# Side-chain changes in a minibinder against an IreB family regulatory phosphoprotein

The target, an IreB family regulatory phosphoprotein, had the sequence: MDNSTITFSLDEVREADMKRILLTVYDALKEKGYNPISQLVGYLLSEDPTYITTHNNARSLIRRIDRDELLKAMVRSYLGE

The starting design, a helical minibinder of 93 residues, had the sequence: QSEIIKEIIDAVVDTIEDVAEKEGIDPDEAEEIIQYFKEELSGPSSRKEALRTFLSAAADLAKESPNKAIYRLILAALATFALLDYLEKDEDQ

Here is the predicted structure of the unmutated complex.
Amino acid sequence: MDNSTITFSLDEVREADMKRILLTVYDALKEKGYNPISQLVGYLLSEDPTYITTHNNARSLIRRIDRDELLKAMVRSYLGE
Amino acid sequence: QSEIIKEIIDAVVDTIEDVAEKEGIDPDEAEEIIQYFKEELSGPSSRKEALRTFLSAAADLAKESPNKAIYRLILAALATFALLDYLEKDEDQ
């Protein structure tokens, strides 16, 4: 038995939105000469938004991501799903 | 292939260095961790293969060095790898 049909649908929408935001933030960091992955990981571990450039509104965009939801998505990817 | 793995290695190294500095972790310990992961990640030719190799290496390292500082560096490396995998950096190209 699945957990919940509604949760299932909402997770799919959130995951797609988070990934698009992350890619936009990645590109903004790269355009400013940063190593995007290092800056994103620094943000995830510290919650300090100054890791993220203000270029292309990336700092505002990254705040829309719920860290708990992102970590869940990363764990699923890490485990091969 | 070498390009993708090299990006992963560079990101892991940068992240470990940043976390070690912030946590006050001995630079020599951080360098040992970096060296270990660089050697382990030099063999795989795909992200999935690299992920499995990295997980095994991280588990072995955590067992050998059960100290909070080392555990934090392992978490930073795992987060780096997981984020790269999550973004699926242009596997379609």
């Amino acid at each position: 038995m699945d957990n919940s049909t509604i949760t299932f649908s909402l997770d799919e929408v959130r995951e797609a939105d988070m990934k698009r935001i992350l890619l936009t933030v990645y590109d903004a960091l790269k355009e400013k000469g940063y190593n995007p992955i290092s800056q994103l990981v620094g943000y995830l571990l510290s919650e300090d938004p100054t890791y993220i450039t203000t270029h292309n509104n990336a700092r505002s965009l990254i705040r829309r991501i719920d860290r708990d939801e992102l970590l869940k998505a990363m764990v699923r990817s890490y485990l091969g799903e | 292939q070498s390009e993708i793995i090299k990006e992963i290695i560079d990101a892991v190294v940068d992240t470990i260095e940043d976390v070690a500095e912030k946590e006050g972790i001995d630079p020599d310990e951080a360098e040992e961790i970096i060296q270990y992961f660089k050697e382990e990640l030099s063999g795989p030719s795909s992200r999935k293969e690299a992920l499995r190799t990295f997980l095994s290496a991280a588990a072995d390292l955590a067992k050998e060095s059960p100290n909070k500082a080392i555990y934090r560096l392992i978490l930073a490396a795992l987060a780096t790898f997981a984020l790269l995998d999550y973004l699926e950096k242009d596997e379609d190209q």

The target site was largely helical, comprising residues from E15 to Y26, N35 to Y51 and L70 to L79, with N35 and D48 in loops. The starting design could not be placed on the target with confidence. All structures and binding outcomes were computed, and none was measured.

## 1. Y86F + E88D

Following Y86F + E88D, the target was predicted to be bound about as well as by the starting design. Removing a hydroxyl and shortening an acid in helix 4 left the binding mode unresolved, and neither mutation was kept.

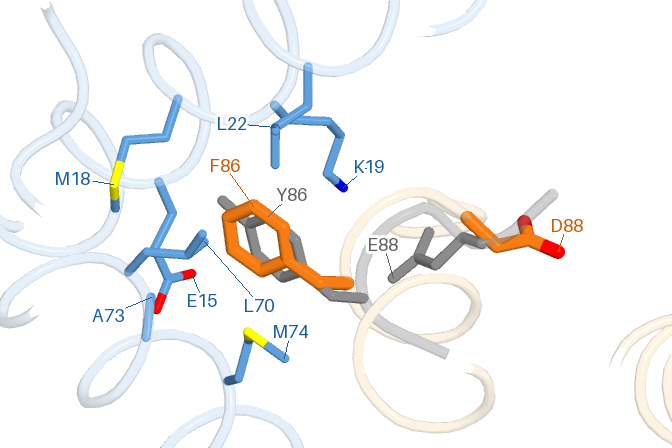
Y86F + E88D near target K19, L22 and M74, with old side chains in gray, new ones in orange and target residues in blue. Each close-up shows one of several predicted models, with close polar atoms joined by dashes; the text counts only contacts that most of the models share.

## 2. K22L + L83I

The modelled interaction between the target and the K22L + L83I mutant suffered. With no reliable placement before or after, contacts could not explain the effect of these helix 1 and helix 4 mutations. The starting design remained the running best.

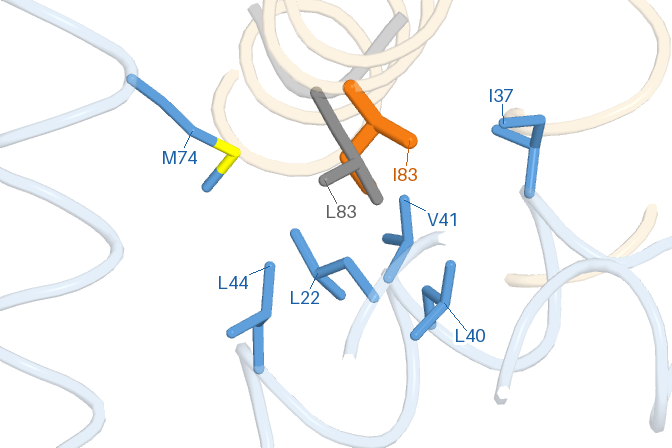
L83I near target I37, L40 and M74.

## 3. D18L + Y86F

D18L + Y86F rendered the binder more potent in predicted binding, and became the running best. A defined complex emerged. Binder L18, in helix 1, packed against target S38, Q39 and Y51. Binder F86 lay among target E15, K19, L22, L70, A73 and M74, with a backbone hydrogen bond to K19. Shedding a charge and a hydroxyl plausibly eased burial. Y86F had not helped alongside E88D, but neither mutation was tested alone.

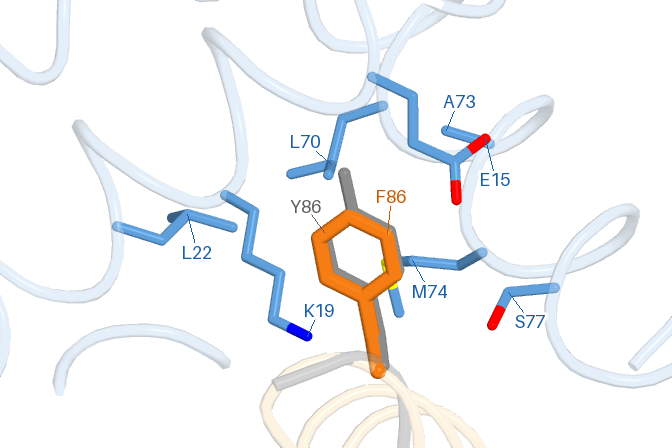
Y86F among target K19, L22, L70, A73 and M74.

## 4. T15N + K22V

For T15N + K22V, the prediction was greatly reduced binding. In helix 1, binder T15 had hydrogen-bonded to target S38 and packed against V41, while binder K22 had paired with target D48 and rested on Y51. The discarded mutant lacked both threonine's branched shape and lysine's charge, and no longer docked convincingly.

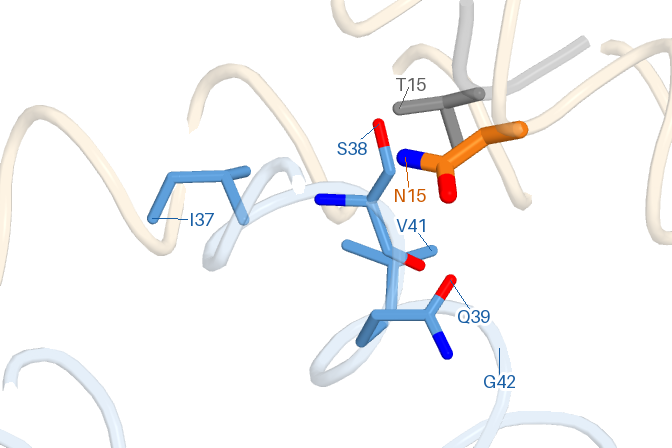
T15N near target S38 and V41.

## 5. T15L + L87W

Following T15L + L87W, the target was expected to be bound far worse than by the running best. Leucine offered no hydroxyl for target S38, and tryptophan may have been too bulky where binder L87, in helix 4, had met target L22 and L23. The placement became unreliable, and the pair was dropped.

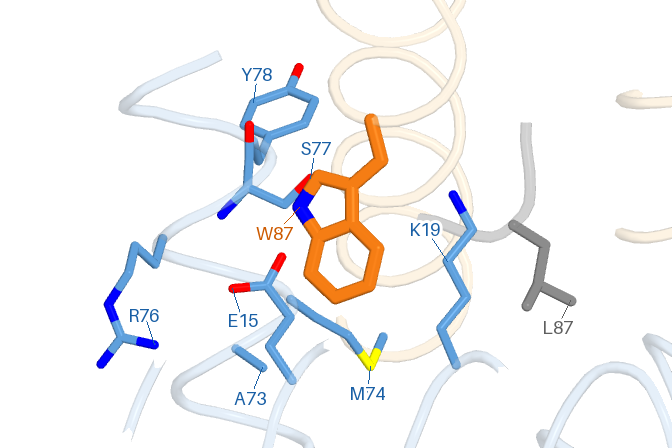
L87W laid onto the earlier design's pose, with target K19, A73, M74 and S77.

## 6. L83K + L87S

The predicted interaction with the L83K + L87S mutant suffered greatly. Binder L83 had packed against target I37 and L40, and binder L87 against target L22 and L23. A charge and a small polar group presumably matched this hydrophobic surface poorly. No dependable complex remained, and both leucines were retained.

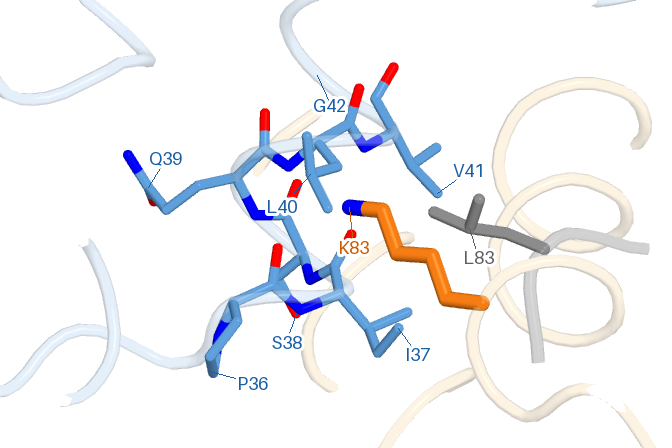
L83K laid onto the earlier design's pose, with target I37, L40 and V41.

## 7. L83V + L87E

L83V + L87E rendered the binder far less potent in modelled binding, and was rejected. Again no trustworthy placement was found. Valine may have fallen short of target I37 and L40, while glutamate would have brought a charge against target L22 and L23.

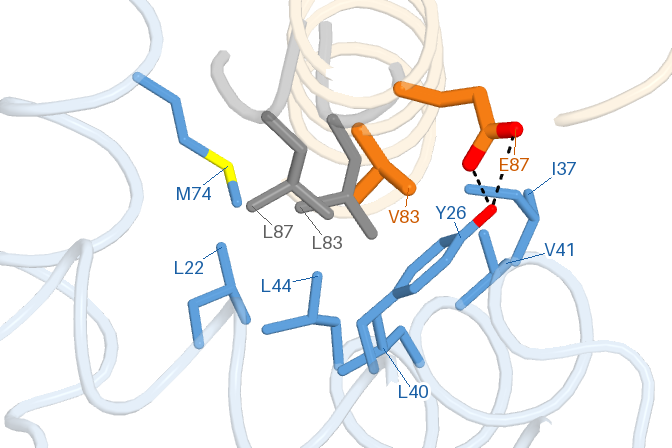
L83V + L87E near target L22, I37 and L40.

## 8. L51K + D92N

For L51K + D92N, the prediction was greatly enhanced binding, making it the running best. Binder L51, in helix 3, had only packed against target Y78. Lysine preserved that packing and added hydrogen bonds involving both residues' backbones. Binder L55 and F81 also gained contact with Y78, and binder L83 with target M74. Position 92, in helix 4, had no persistent contact before or after, which pointed to lysine as the likelier cause without isolating it.

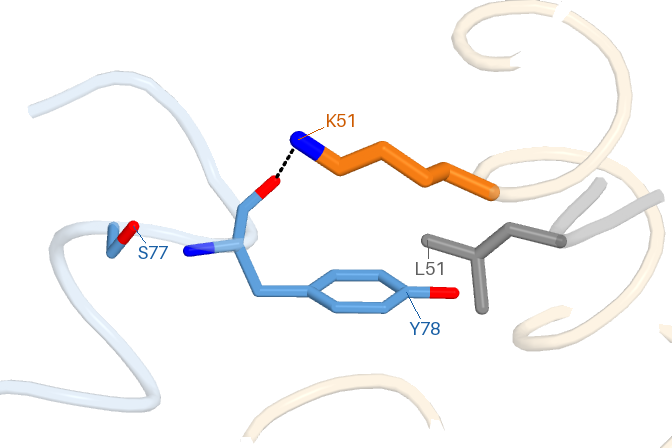
L51K beside target S77 and Y78.

## 9. D14S + K51V

Following D14S + K51V, the target was predicted to be bound far worse than by the running best. Serine preserved the hydrogen bond from binder position 14, in helix 1, to target N35. Valine still packed against target Y78 but lost the hydrogen bonds, suggesting that packing alone served position 51 less well. Neither mutation was kept.

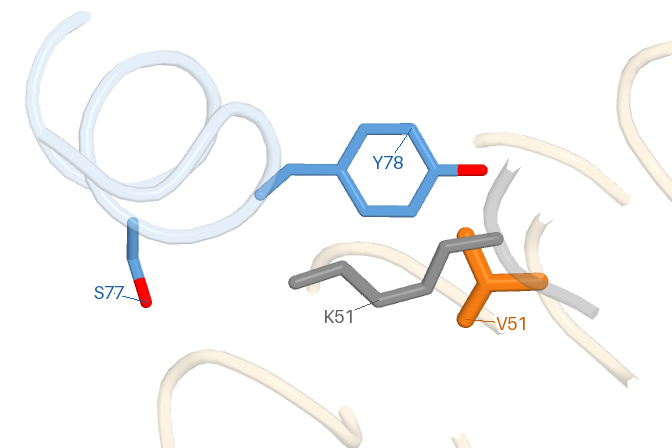
K51V beside target S77 and Y78.

## 10. A82V

The computed interaction with the A82V mutant suffered greatly, so alanine stayed. In helix 4, alanine had packed against target M74, and valine reached Y78 as well. However, binder D85 lost its hydrogen bond to target S77 and instead lay against Y78, while binder K89 met S77. The branched side chain probably disturbed a close fit between helices.

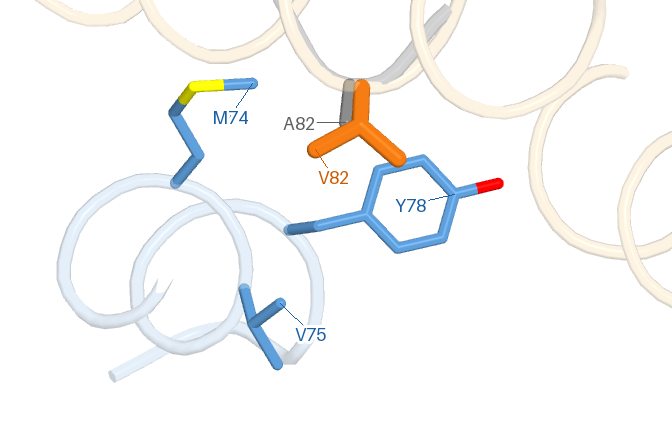
A82V near target M74, V75 and Y78.

## 11. V19E

V19E rendered the binder less potent in predicted binding, and was discarded. The helix 1 valine had made no lasting contact, and glutamate only grazed target G42 and Y51. Binder L18 lost target Q39, and binder R72 lost its hydrogen bond to the target L45 backbone. An unpaired charge may have unsettled these neighbouring contacts.

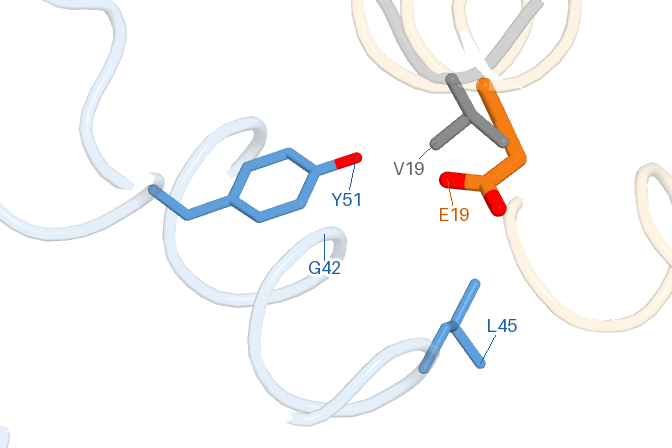
V19E near target G42, L45 and Y51.

## 12. D14E + L55K

For D14E + L55K, the prediction was greatly reduced binding. Binder E14 kept the hydrogen bond to target N35 and added packing, while binder K55, in helix 3, still lay against target Y78. The losses were indirect: the hydrogen bonds from the binder K51 backbone to target Y78 and from binder R72 to target L45 disappeared. The running best was unchanged.

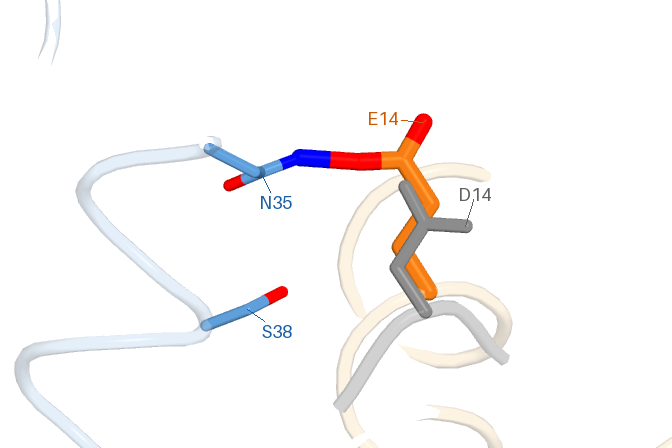
D14E near target N35 and S38.

## 13. R72K + L87R

Following R72K + L87R, the target was expected to be bound far worse, and the pair was rejected. Binder R72, in helix 4, had packed against target L45 and hydrogen-bonded to its backbone, which the shorter lysine might not reach. Arginine at 87 put a charge where leucine had met target L22 and L23. Either could have accounted for the loss of a credible complex.

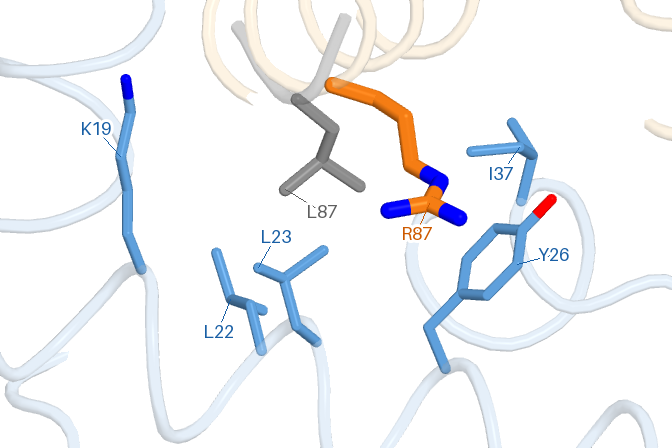
L87R near target L22, L23 and Y26.

## 14. K22R

The modelled interaction with the K22R mutant benefited, and it became the running best. By this stage, binder K22 only packed against target Y51. Arginine preserved that contact, restored the salt bridge with target D48 and added a hydrogen bond to T50, probably because its broad guanidinium group could engage both loop and helix. Binder K51 also gained a salt bridge with target E81.

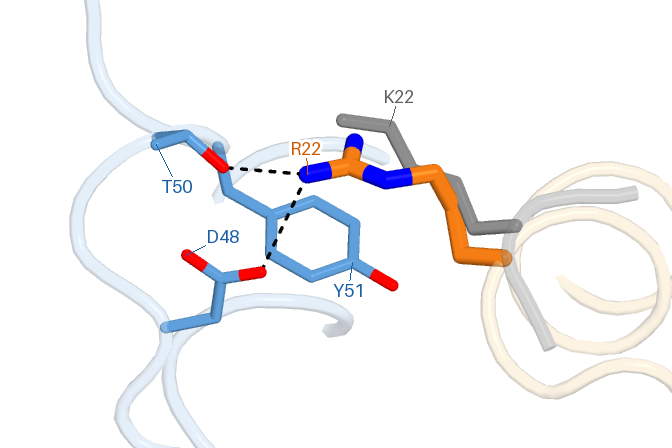
K22R with target D48, T50 and Y51.

## 15. K51L + A79F

K51L + A79F rendered the binder less potent in computed binding, and was dropped. In helix 4, phenylalanine extended alanine's contact with target V41 to L44, L45 and L71. Leucine, however, gave up the hydrogen bonds to target Y78 and the salt bridge with E81. Despite some new contacts elsewhere, binder F81 lost target Y78, and binder D85 its hydrogen bond to target S77. These losses may have outweighed the added packing, so the effect of A79F alone remained open.

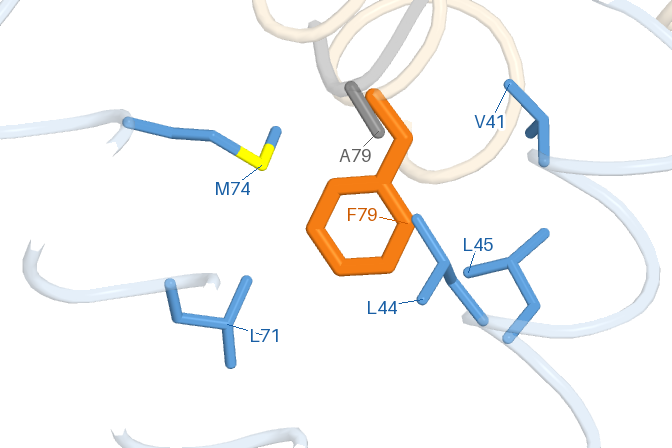
A79F among target V41, L44, L45 and L71.

## 16. A11N + A57G

For A11N + A57G, the prediction was enhanced binding, and both were carried forward. Binder A11, in helix 1, had only brushed target S38, whereas asparagine hydrogen-bonded to target N35 and packed against I37. Position 57, in helix 3, made no sustained contact with either side chain. The new amide was the likelier contributor, though it was not tested alone. The salt bridge between binder K51 and target E81 was lost.

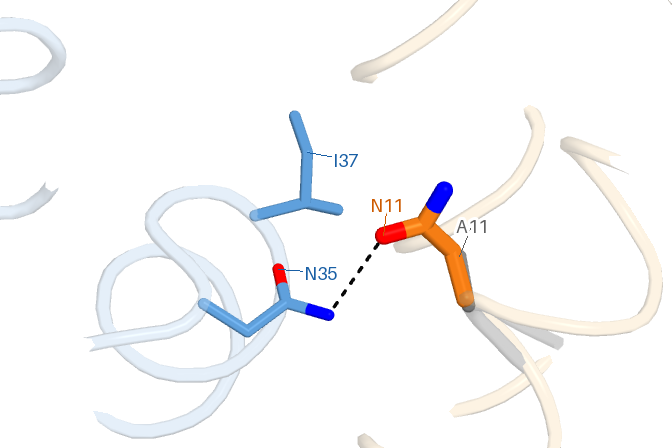
A11N beside target N35 and I37.

## 17. V19I + D85N

Following V19I + D85N, the target was predicted to be bound about as well as by the running best. Isoleucine packed against target G42, which valine had only skimmed. Binder N85 kept the hydrogen bond to target S77 and added one to its backbone. Possibly offsetting this, binder K51 lost its bond to that backbone, and binder A82 lost target Y78. Neither mutation was adopted.

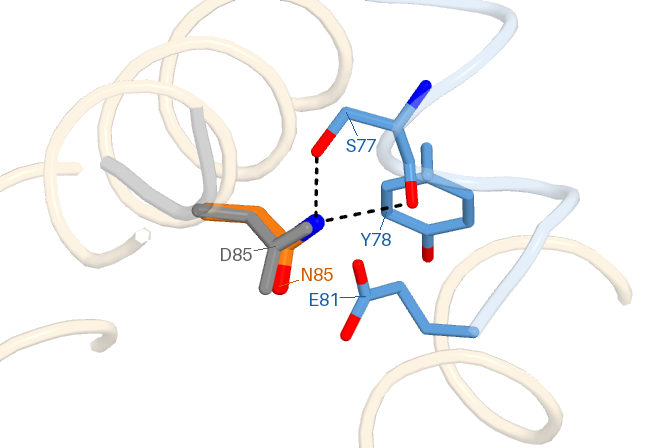
D85N near target S77, Y78 and E81.

## The best design

The best design was mutant 16, carrying A11N + D18L + K22R + L51K + A57G + Y86F + D92N. It had a confidently modelled interface and far better predicted binding than the starting design.

Its sequence was: QSEIIKEIIDNVVDTIELVAEREGIDPDEAEEIIQYFKEELSGPSSRKEAKRTFLSGAADLAKESPNKAIYRLILAALATFALLDFLEKDENQ

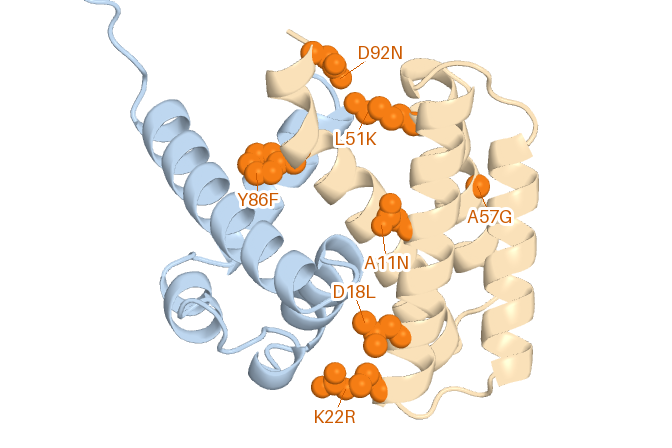
The final complex, with the target in pale blue, the binder in pale orange and side chains differing from the start as orange spheres.

## What the predictions favored

The predictions favored a hydrophobic face on binder helix 4: F86 among target K19, L22, L70, A73 and M74, L83 against target I37, L40 and M74, and L87 against target L22 and L23. Binder position 82 was better left small, and binder D85 and D90 supplied polar partners for target S77 and K19.

On binder helix 1, they favored hydrogen-bonding groups at 11 and 14 for target N35, threonine at 15 for S38, leucine at 18 against Y51, and arginine at 22 for D48 and T50. Binder K51 combined packing and hydrogen bonding at target Y78, as did binder R72 at target L45.

Valine at binder position 82 and glutamate at 19 were each disfavored alone. Replacing binder T15, K51, L83 or L87 also accompanied poorer predicted binding, although always alongside another mutation. Extra packing was best avoided when it came at the cost of existing hydrogen bonds.